Redesigning a nanobody against an Asp23/Gls24 family protein

The target is an Asp23/Gls24 family envelope stress response protein from a Tissierellia bacterium.

Target sequence: MSIIKNYKHGIHVISEEVIEEIAYKAASECYGVVDLSPKSAGSVRSLLKMDPSNRGVKIEIVDNCVNVTLFLILRYGVKVSVVARNVMDNVKYKIEDLLDIPVESVNVSIEGVSTGE

Starting nanobody, numbered sequentially along the chain: QVQLQESGGGLVQPGGSLRLSCAASGLTFEILSMSWYRQAPGKERELVATTNPRYNTIQYADSVKGRFTISRDNAKNTVSLQMNSLKPEDTAVYYCNLRESLRYSADRYWGQGTQVTVSS

The two are predicted to dock like this:
Amino acid sequence: MSIIKNYKHGIHVISEEVIEEIAYKAASECYGVVDLSPKSAGSVRSLLKMDPSNRGVKIEIVDNCVNVTLFLILRYGVKVSVVARNVMDNVKYKIEDLLDIPVESVNVSIEGVSTGE
Amino acid sequence: QVQLQESGGGLVQPGGSLRLSCAASGLTFEILSMSWYRQAPGKERELVATTNPRYNTIQYADSVKGRFTISRDNAKNTVSLQMNSLKPEDTAVYYCNLRESLRYSADRYWGQGTQVTVSS
Repeated sequence: MSIIKNYKHGIHVISEEVIEEIAYKAASECYGVVDLSPKSAGSVRSLLKMDPSNRGVKIEIVDNCVNVTLFLILRYGVKVSVVARNVMDNVKYKIEDLLDIPVESVNVSIEGVSTGE
Repeated sequence: QVQLQESGGGLVQPGGSLRLSCAASGLTFEILSMSWYRQAPGKERELVATTNPRYNTIQYADSVKGRFTISRDNAKNTVSLQMNSLKPEDTAVYYCNLRESLRYSADRYWGQGTQVTVSS
């Protein structure tokens, strides 16, 4: 699915893959985020990041608005609410700033913590 | 309290035109999108057109591209749908929808709908 931006003489088509890559990078660079993990559905391979097509980011495009869900692994000892808020702020900002498209929601699921790694 | 007031529906012959209007009031936050949906008898509600004012993005359903034009009056928080070359298949109740942007989410609001009937 894609976001479409209409212009007088053409369109811009922005794919979910592009949005996903920006969201992944924006979340990964936040303090306290160790990694992103695929939503657990019983797949050990996804948890180990062996599947390159599943990077712990879910993009849904609804009526030309972007909805993002992030599956985070946090550093042990961080204040979860603070880290989650910073991630949501940064992800929304980066998508809006780089792509100039509307972000309806950013949702966070804390999938685990890293105990010293 | 956000309220949406729709107008402009009616009966028209095939090939005719109608202009729908939807005025929003009671907004607290920025508008993320204003949209038109329609629901024909026995069918699911479907997106017809949407506009995202801040981002200047517009989307149309394939079935209406080139015939319908969505527009917004910035001064009055009003969205309009100009419907040209109407077909019997366009017969439906048309609903205005607004998404009000919150920090990490949006609230959605619906109008009560306006009937459009295209018949010879």

Every structure and binding outcome here is a prediction, with no affinity measurement behind it.

Round 1. What happens with Y104Q, in the binder's CDR3?

Result: The variant is predicted to bind far more weakly than the starting design and has no reliable pose. Tyr104 lies against Arg85, Met88 and Asp89 on a target helix and hydrogen-bonds to Asp89, while its backbone pairs with the target's Val106. Glutamine can still hydrogen-bond, so the broad aromatic ring is probably what is missed.

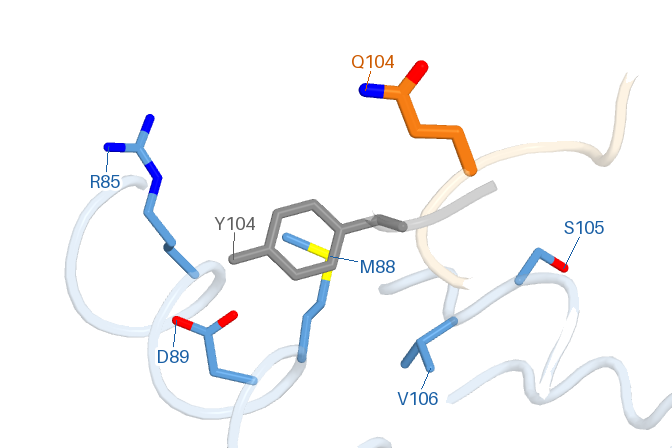
Y104Q overlaid on the earlier pose near Arg85, Met88, Asp89 and Val106, with the old side chain gray, the new one orange and target residues blue. Each close-up shows one of several predicted models, with close polar atoms joined by dashes; only those that persist from model to model count as bonds in the text.

Round 2. How does I58V, in CDR2, fare?

Result: The calculation disfavors it, and the starting design stays. The binder's Ile58 hydrogen-bonds to the target's Asn6 through its backbone, which valine could also do. Yet the variant cannot be placed with confidence, and the contacts do not explain why.

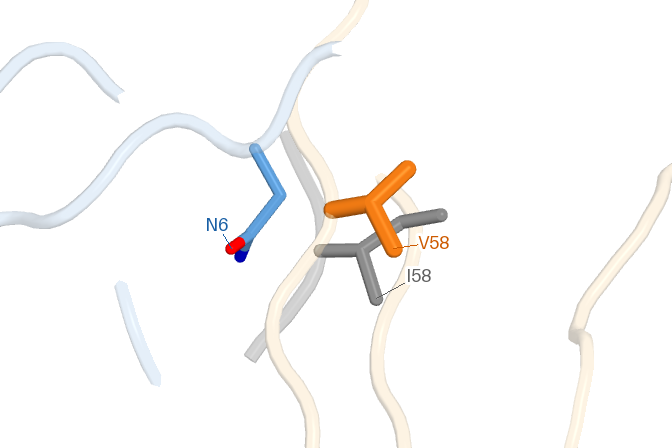
I58V beside the target's Asn6.

Round 3. What does Y55I do in CDR2?

Result: Binding is predicted to be weaker, with no dependable pose. The binder's Tyr55 hydrogen-bonds to the target's Glu96 and rests against it and the loop of Asp100, Ile101 and Pro102. Isoleucine has neither a hydroxyl nor a flat ring, and either loss could matter.

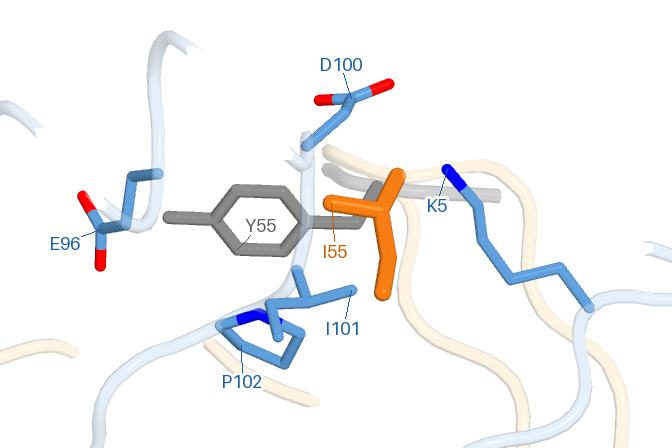
Y55I with the target's Lys5, Glu96, Asp100, Ile101 and Pro102.

Round 4. What comes of F29Y, in CDR1?

Result: It is predicted to bind more tightly and becomes the running best. Neither ring makes lasting contact with the target. Elsewhere, the binder's Arg99 trades its salt bridge with the target's Asp63 for a hydrogen bond to that residue's backbone. The added hydroxyl may act indirectly through loop shape, but the contacts give no clear cause.

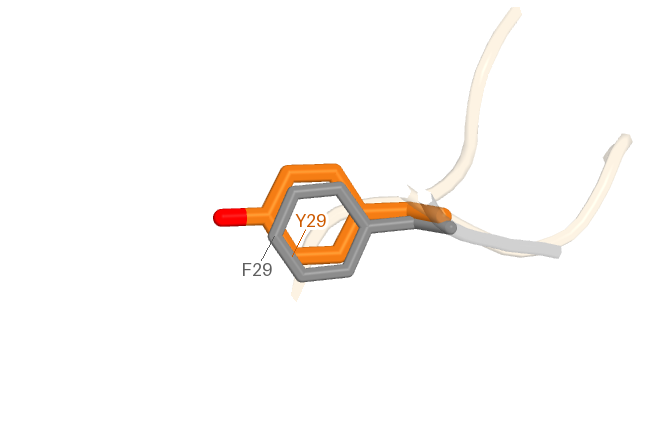
F29Y, with no target residue close enough to draw.

Round 5. How do T57S in CDR2 and S101F in CDR3 do together?

Result: The pair is strongly disfavored by the calculation, which finds no convincing pose. The binder's Thr57 sits against the target's Lys5, and its Ser101 only grazes the target's Lys92. Serine gives up a methyl group at the first site and phenylalanine adds bulk at the second; either could be responsible.

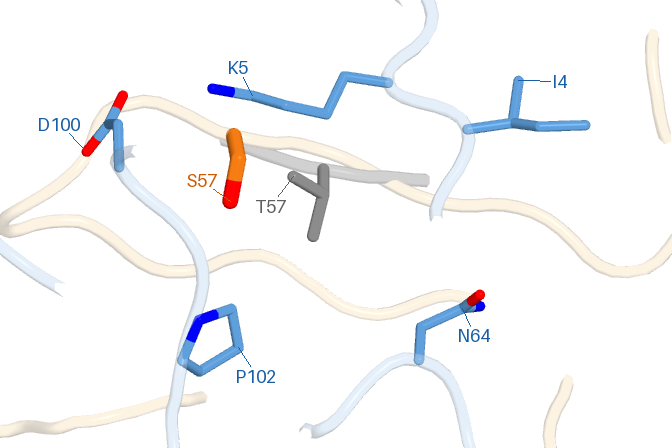
T57S with the target's Ile4, Lys5, Asn64, Asp100 and Pro102.

Round 6. What is the effect of N52S, in CDR2?

Result: The swap is predicted to be advantageous and joins F29Y in the running best. Binder residue 52 touches the target's Pro102 both before and after. Proline's ring offers an amide no hydrogen-bonding partner, so the smaller serine may fit more comfortably, though no contact changes to confirm this.

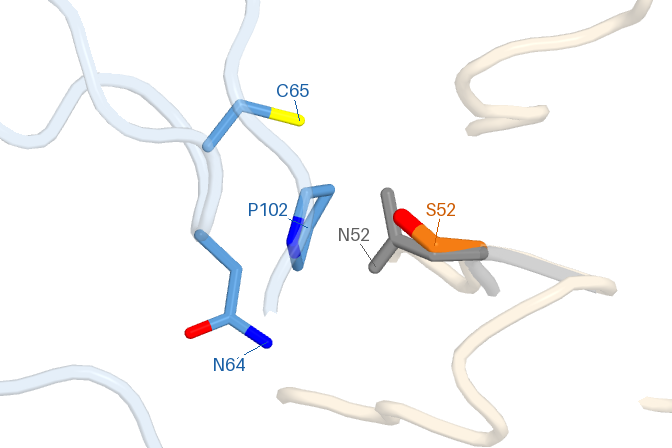
N52S near the target's Asn64, Cys65 and Pro102.

Round 7. What about Y55L in CDR2 with Y104D in CDR3?

Result: This is predicted to be very damaging, and the pose becomes uncertain. Leucine cannot make the binder's Tyr55 hydrogen bond to the target's Glu96. Aspartate removes the ring from the target helix and would bring a negative charge near Asp89. Both tyrosines have already proved sensitive alone, so both swaps may contribute.

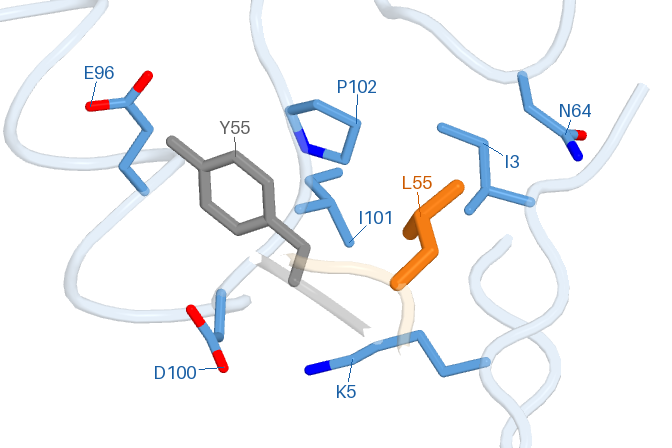
Y55L with the target's Lys5, Glu96, Asp100, Ile101 and Pro102.

Round 8. How does R99K, in CDR3, compare with the running best?

Result: Predicted binding is about the same, and arginine stays. The binder's Arg99 hydrogen-bonds to the backbone of the target's Val62 and Asp63, touches Cys65, and meets Glu104 with both packing and a salt bridge. Lysine keeps only the Glu104 contacts, and the binder's Ala106 loses touch with that glutamate. The positive charge seems to matter more than arginine's extra hydrogen bonds.

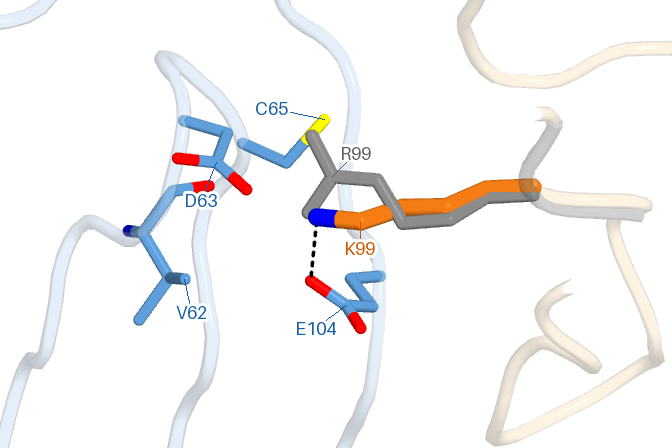
R99K with the target's Val62, Asp63, Cys65 and Glu104.

Round 9. What follows from S33N in CDR1 plus R103Y in CDR3?

Result: The variant is predicted to bind more weakly and is dropped. The binder's Ser33 only brushes the target's Cys65, whereas Asn33 leans on it and hydrogen-bonds to the backbone of Asp63. The binder's Thr50 and Arg99 now press against Asp63; Arg99 regains its salt bridge there but loses its backbone bonds and Cys65.

Binder Tyr103 keeps a backbone bond to the target's Lys92 and lies against it. It escapes arginine's like-charge encounter with the target's Arg85 but forfeits a salt bridge to Asp89. That loss or the reshuffle around Asp63 could explain the decline.

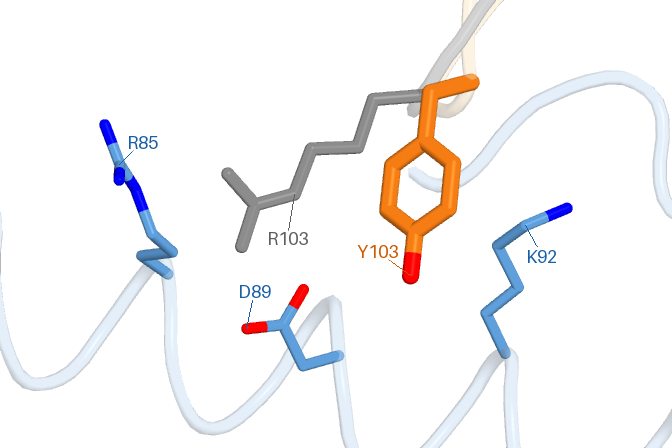
R103Y with the target's Arg85, Asp89 and Lys92.

Round 10. How do S101G and Y104T, both in CDR3, turn out?

Result: Much weaker binding is predicted, without a trustworthy pose. Threonine is too short to cover the target's Arg85, Met88 and Asp89 as tyrosine does, which fits round 1. Glycine, replacing a serine that hardly reaches the target's Lys92, may also loosen the loop.

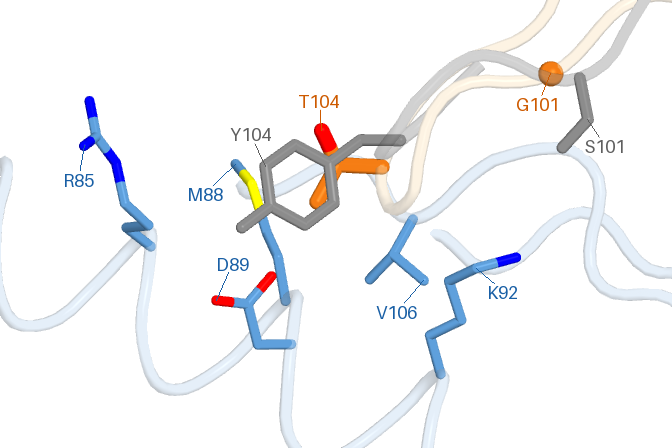
Y104T and S101G with the target's Arg85, Met88, Asp89, Lys92 and Val106.

Round 11. What happens when S33A in CDR1 accompanies R108W in CDR3?

Result: The calculation favors the pair, and both swaps enter the running best. The binder's Ala33, like serine, just skims the target's Cys65. Binder Trp108 replaces arginine's salt bridge to the target's Glu104 with a hydrogen bond and close packing. An indole can both donate a hydrogen bond and cover a side chain, which may help while the binder's Arg99 still supplies a countercharge. Neither swap is tested alone, so the credit cannot be assigned.

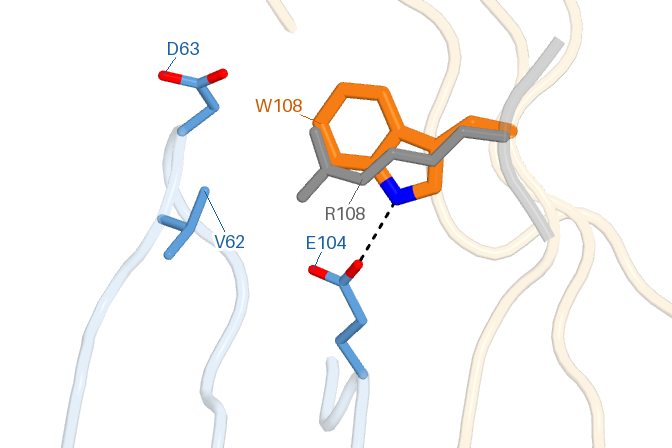
R108W with the target's Val62, Asp63 and Glu104.

Round 12. What does R54K, in CDR2, do?

Result: It is predicted to be tolerated, with no real gain, and is not kept. Neither side chain engages the target consistently, and the charge is unchanged.

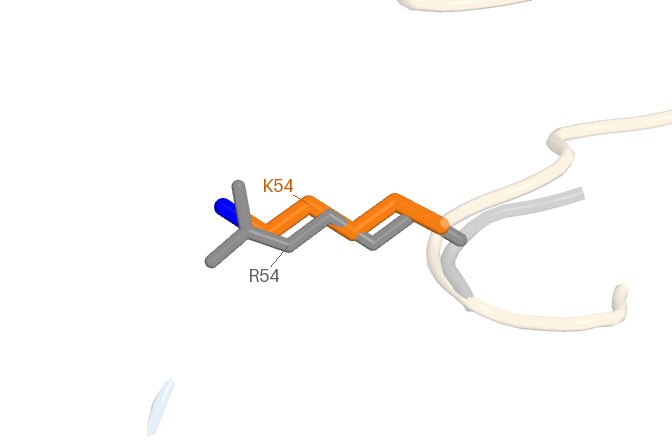
R54K, with no target residue close enough to draw.

Round 13. How does CDR3 respond to R99I with Y104N?

Result: The combination is heavily disfavored by the calculation and leaves the pose unresolved. Isoleucine cannot form the binder's Arg99 salt bridge with the target's Glu104, and asparagine is another small polar substitute for the ring on the target helix. This round cannot separate their effects.

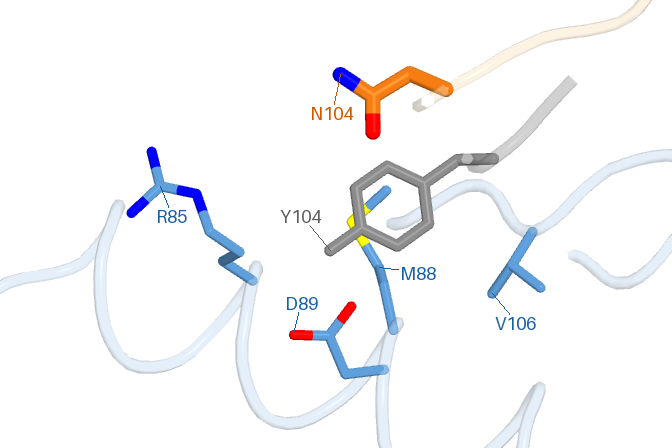
Y104N overlaid on the earlier pose, with the target's Arg85, Met88, Asp89 and Val106.

Round 14. What about A33M in CDR1 and I58M in CDR2?

Result: The calculation rates them about level with the running best, and neither is kept. The binder's Met33 reaches the target's Asn64, Cys65 and Pro102, while Met58 keeps the backbone bond to Asn6 and adds side-chain contact. Binder Tyr55 settles against the target's Glu96, and Arg99 leaves the target's Cys65. Flexible methionines appear to fit, but more contact does not bring tighter predicted binding.

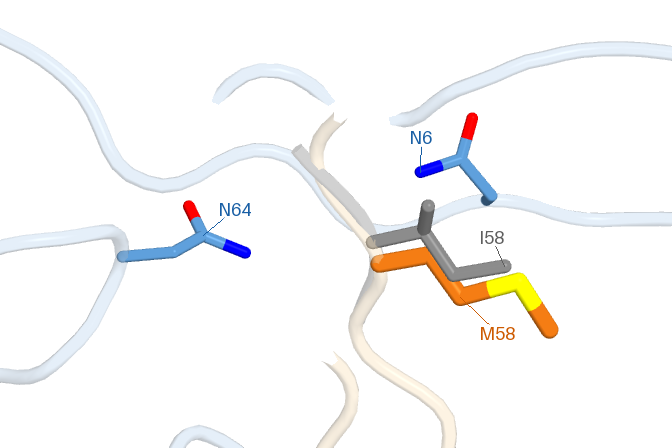
I58M with the target's Asn6 and Asn64.

Round 15. Where do L32F in CDR1 and T57D in CDR2 lead?

Result: The variant is predicted to bind much more weakly, and no credible pose emerges. The binder's Leu32 nestles among the target's Cys65, Pro102, Val103 and Glu104, where a rigid ring might not fit. Aspartate could in principle pair with the target's Lys5, but it lacks threonine's methyl and sits near the target's acidic Asp100. Either swap could be the cause.

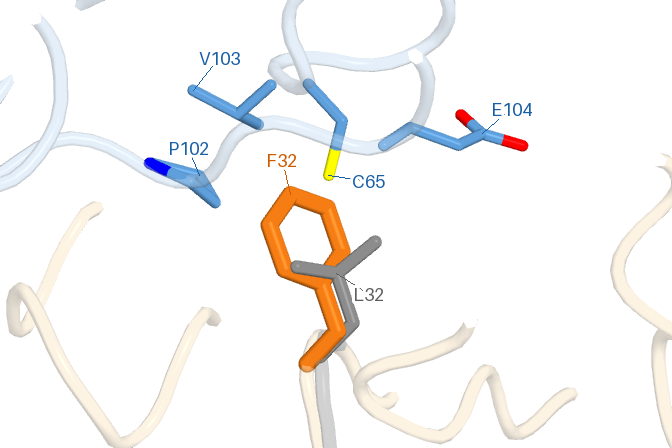
L32F overlaid on the earlier pose, with the target's Cys65, Pro102, Val103 and Glu104.

Round 16. What does R99I do by itself?

Result: It is predicted to be severely damaging, again with no settled pose. Isoleucine can make neither the salt bridge to the target's Glu104 nor the hydrogen bonds to the backbone of Val62 and Asp63. Since lysine is tolerated without those hydrogen bonds, the likely need is a long, positively charged side chain.

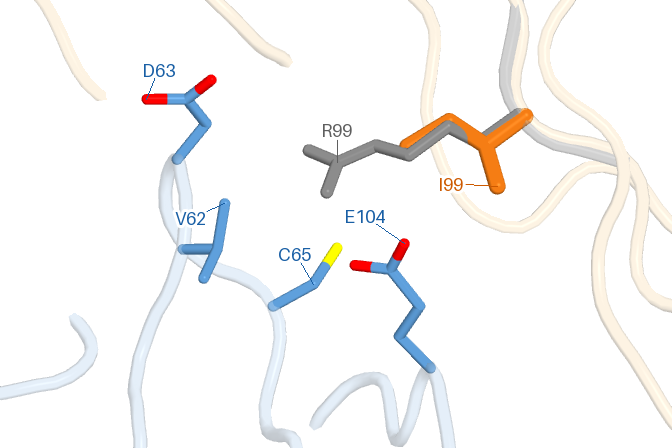
R99I overlaid on the earlier pose, with the target's Val62, Asp63, Cys65 and Glu104.

Round 17. How does A106H, in CDR3, play out?

Result: The calculation strongly disfavors it. Histidine touches the target's Glu104 just as alanine does, but the binder's Ser105 loses its backbone pairing with Glu104, and its Leu102 and Arg103 lose their backbone bonds to the target's Lys92. New hydrogen bonds, from binder Tyr55 to target Lys5 and binder Gln59 to target Asn64, do not compensate. The larger side chain probably pushes CDR3 out of position.

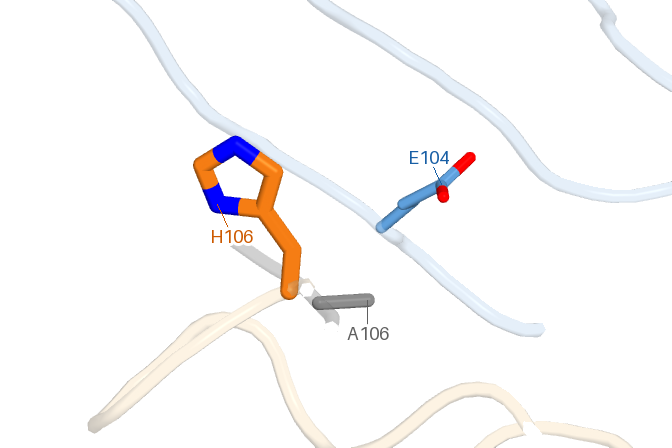
A106H beside the target's Glu104.

Round 18. What is the effect of S101T, in CDR3?

Result: Predicted binding is essentially unchanged, so serine stays. Threonine likewise has only marginal contact with the target's Lys92. The binder's Tyr55 loses its hydrogen bond to the target's Glu96 and gains a backbone bond to Lys5, suggesting that the Glu96 bond is not essential.

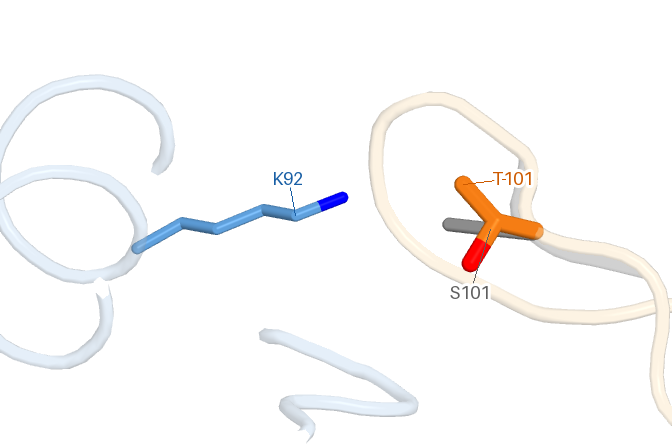
S101T beside the target's Lys92.

The overall best is the round 11 design, carrying F29Y, S33A, N52S and R108W. It is predicted to bind far more tightly than the starting nanobody, with moderate confidence in the modelled interface.

Final sequence: QVQLQESGGGLVQPGGSLRLSCAASGLTYEILAMSWYRQAPGKERELVATTSPRYNTIQYADSVKGRFTISRDNAKNTVSLQMNSLKPEDTAVYYCNLRESLRYSADWYWGQGTQVTVSS

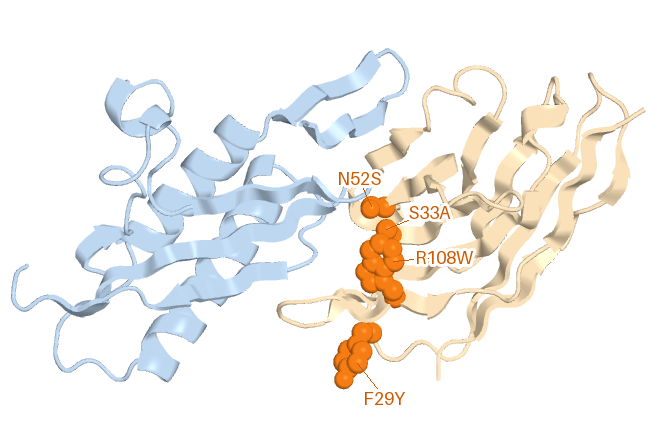
The final complex, with the target pale blue, the binder pale orange and the side chains that differ from the start as orange spheres.

Against this target, the predictions favor a binder anchored by CDR3. That means tyrosine at 104 to cover the target's Arg85, Met88 and Asp89, arginine or lysine at 99 to pair with the target's Glu104, and a small residue at 106 that leaves the loop's backbone bonds intact. In CDR2 they favor tyrosine at 55 against the target's Asp100 to Pro102 loop, serine at 52, and isoleucine over valine at 58. Tyrosine at 29 in CDR1 is also favored, for unclear reasons.

On evidence from paired swaps only, the predictions favor tryptophan at binder position 108 together with alanine at 33, and keeping Leu32, Thr57 and Arg103. The changes they most clearly warn against are smaller, nonaromatic replacements for the binder's Tyr55 or Tyr104, a hydrophobic residue in place of the charge at 99, and added bulk at 106.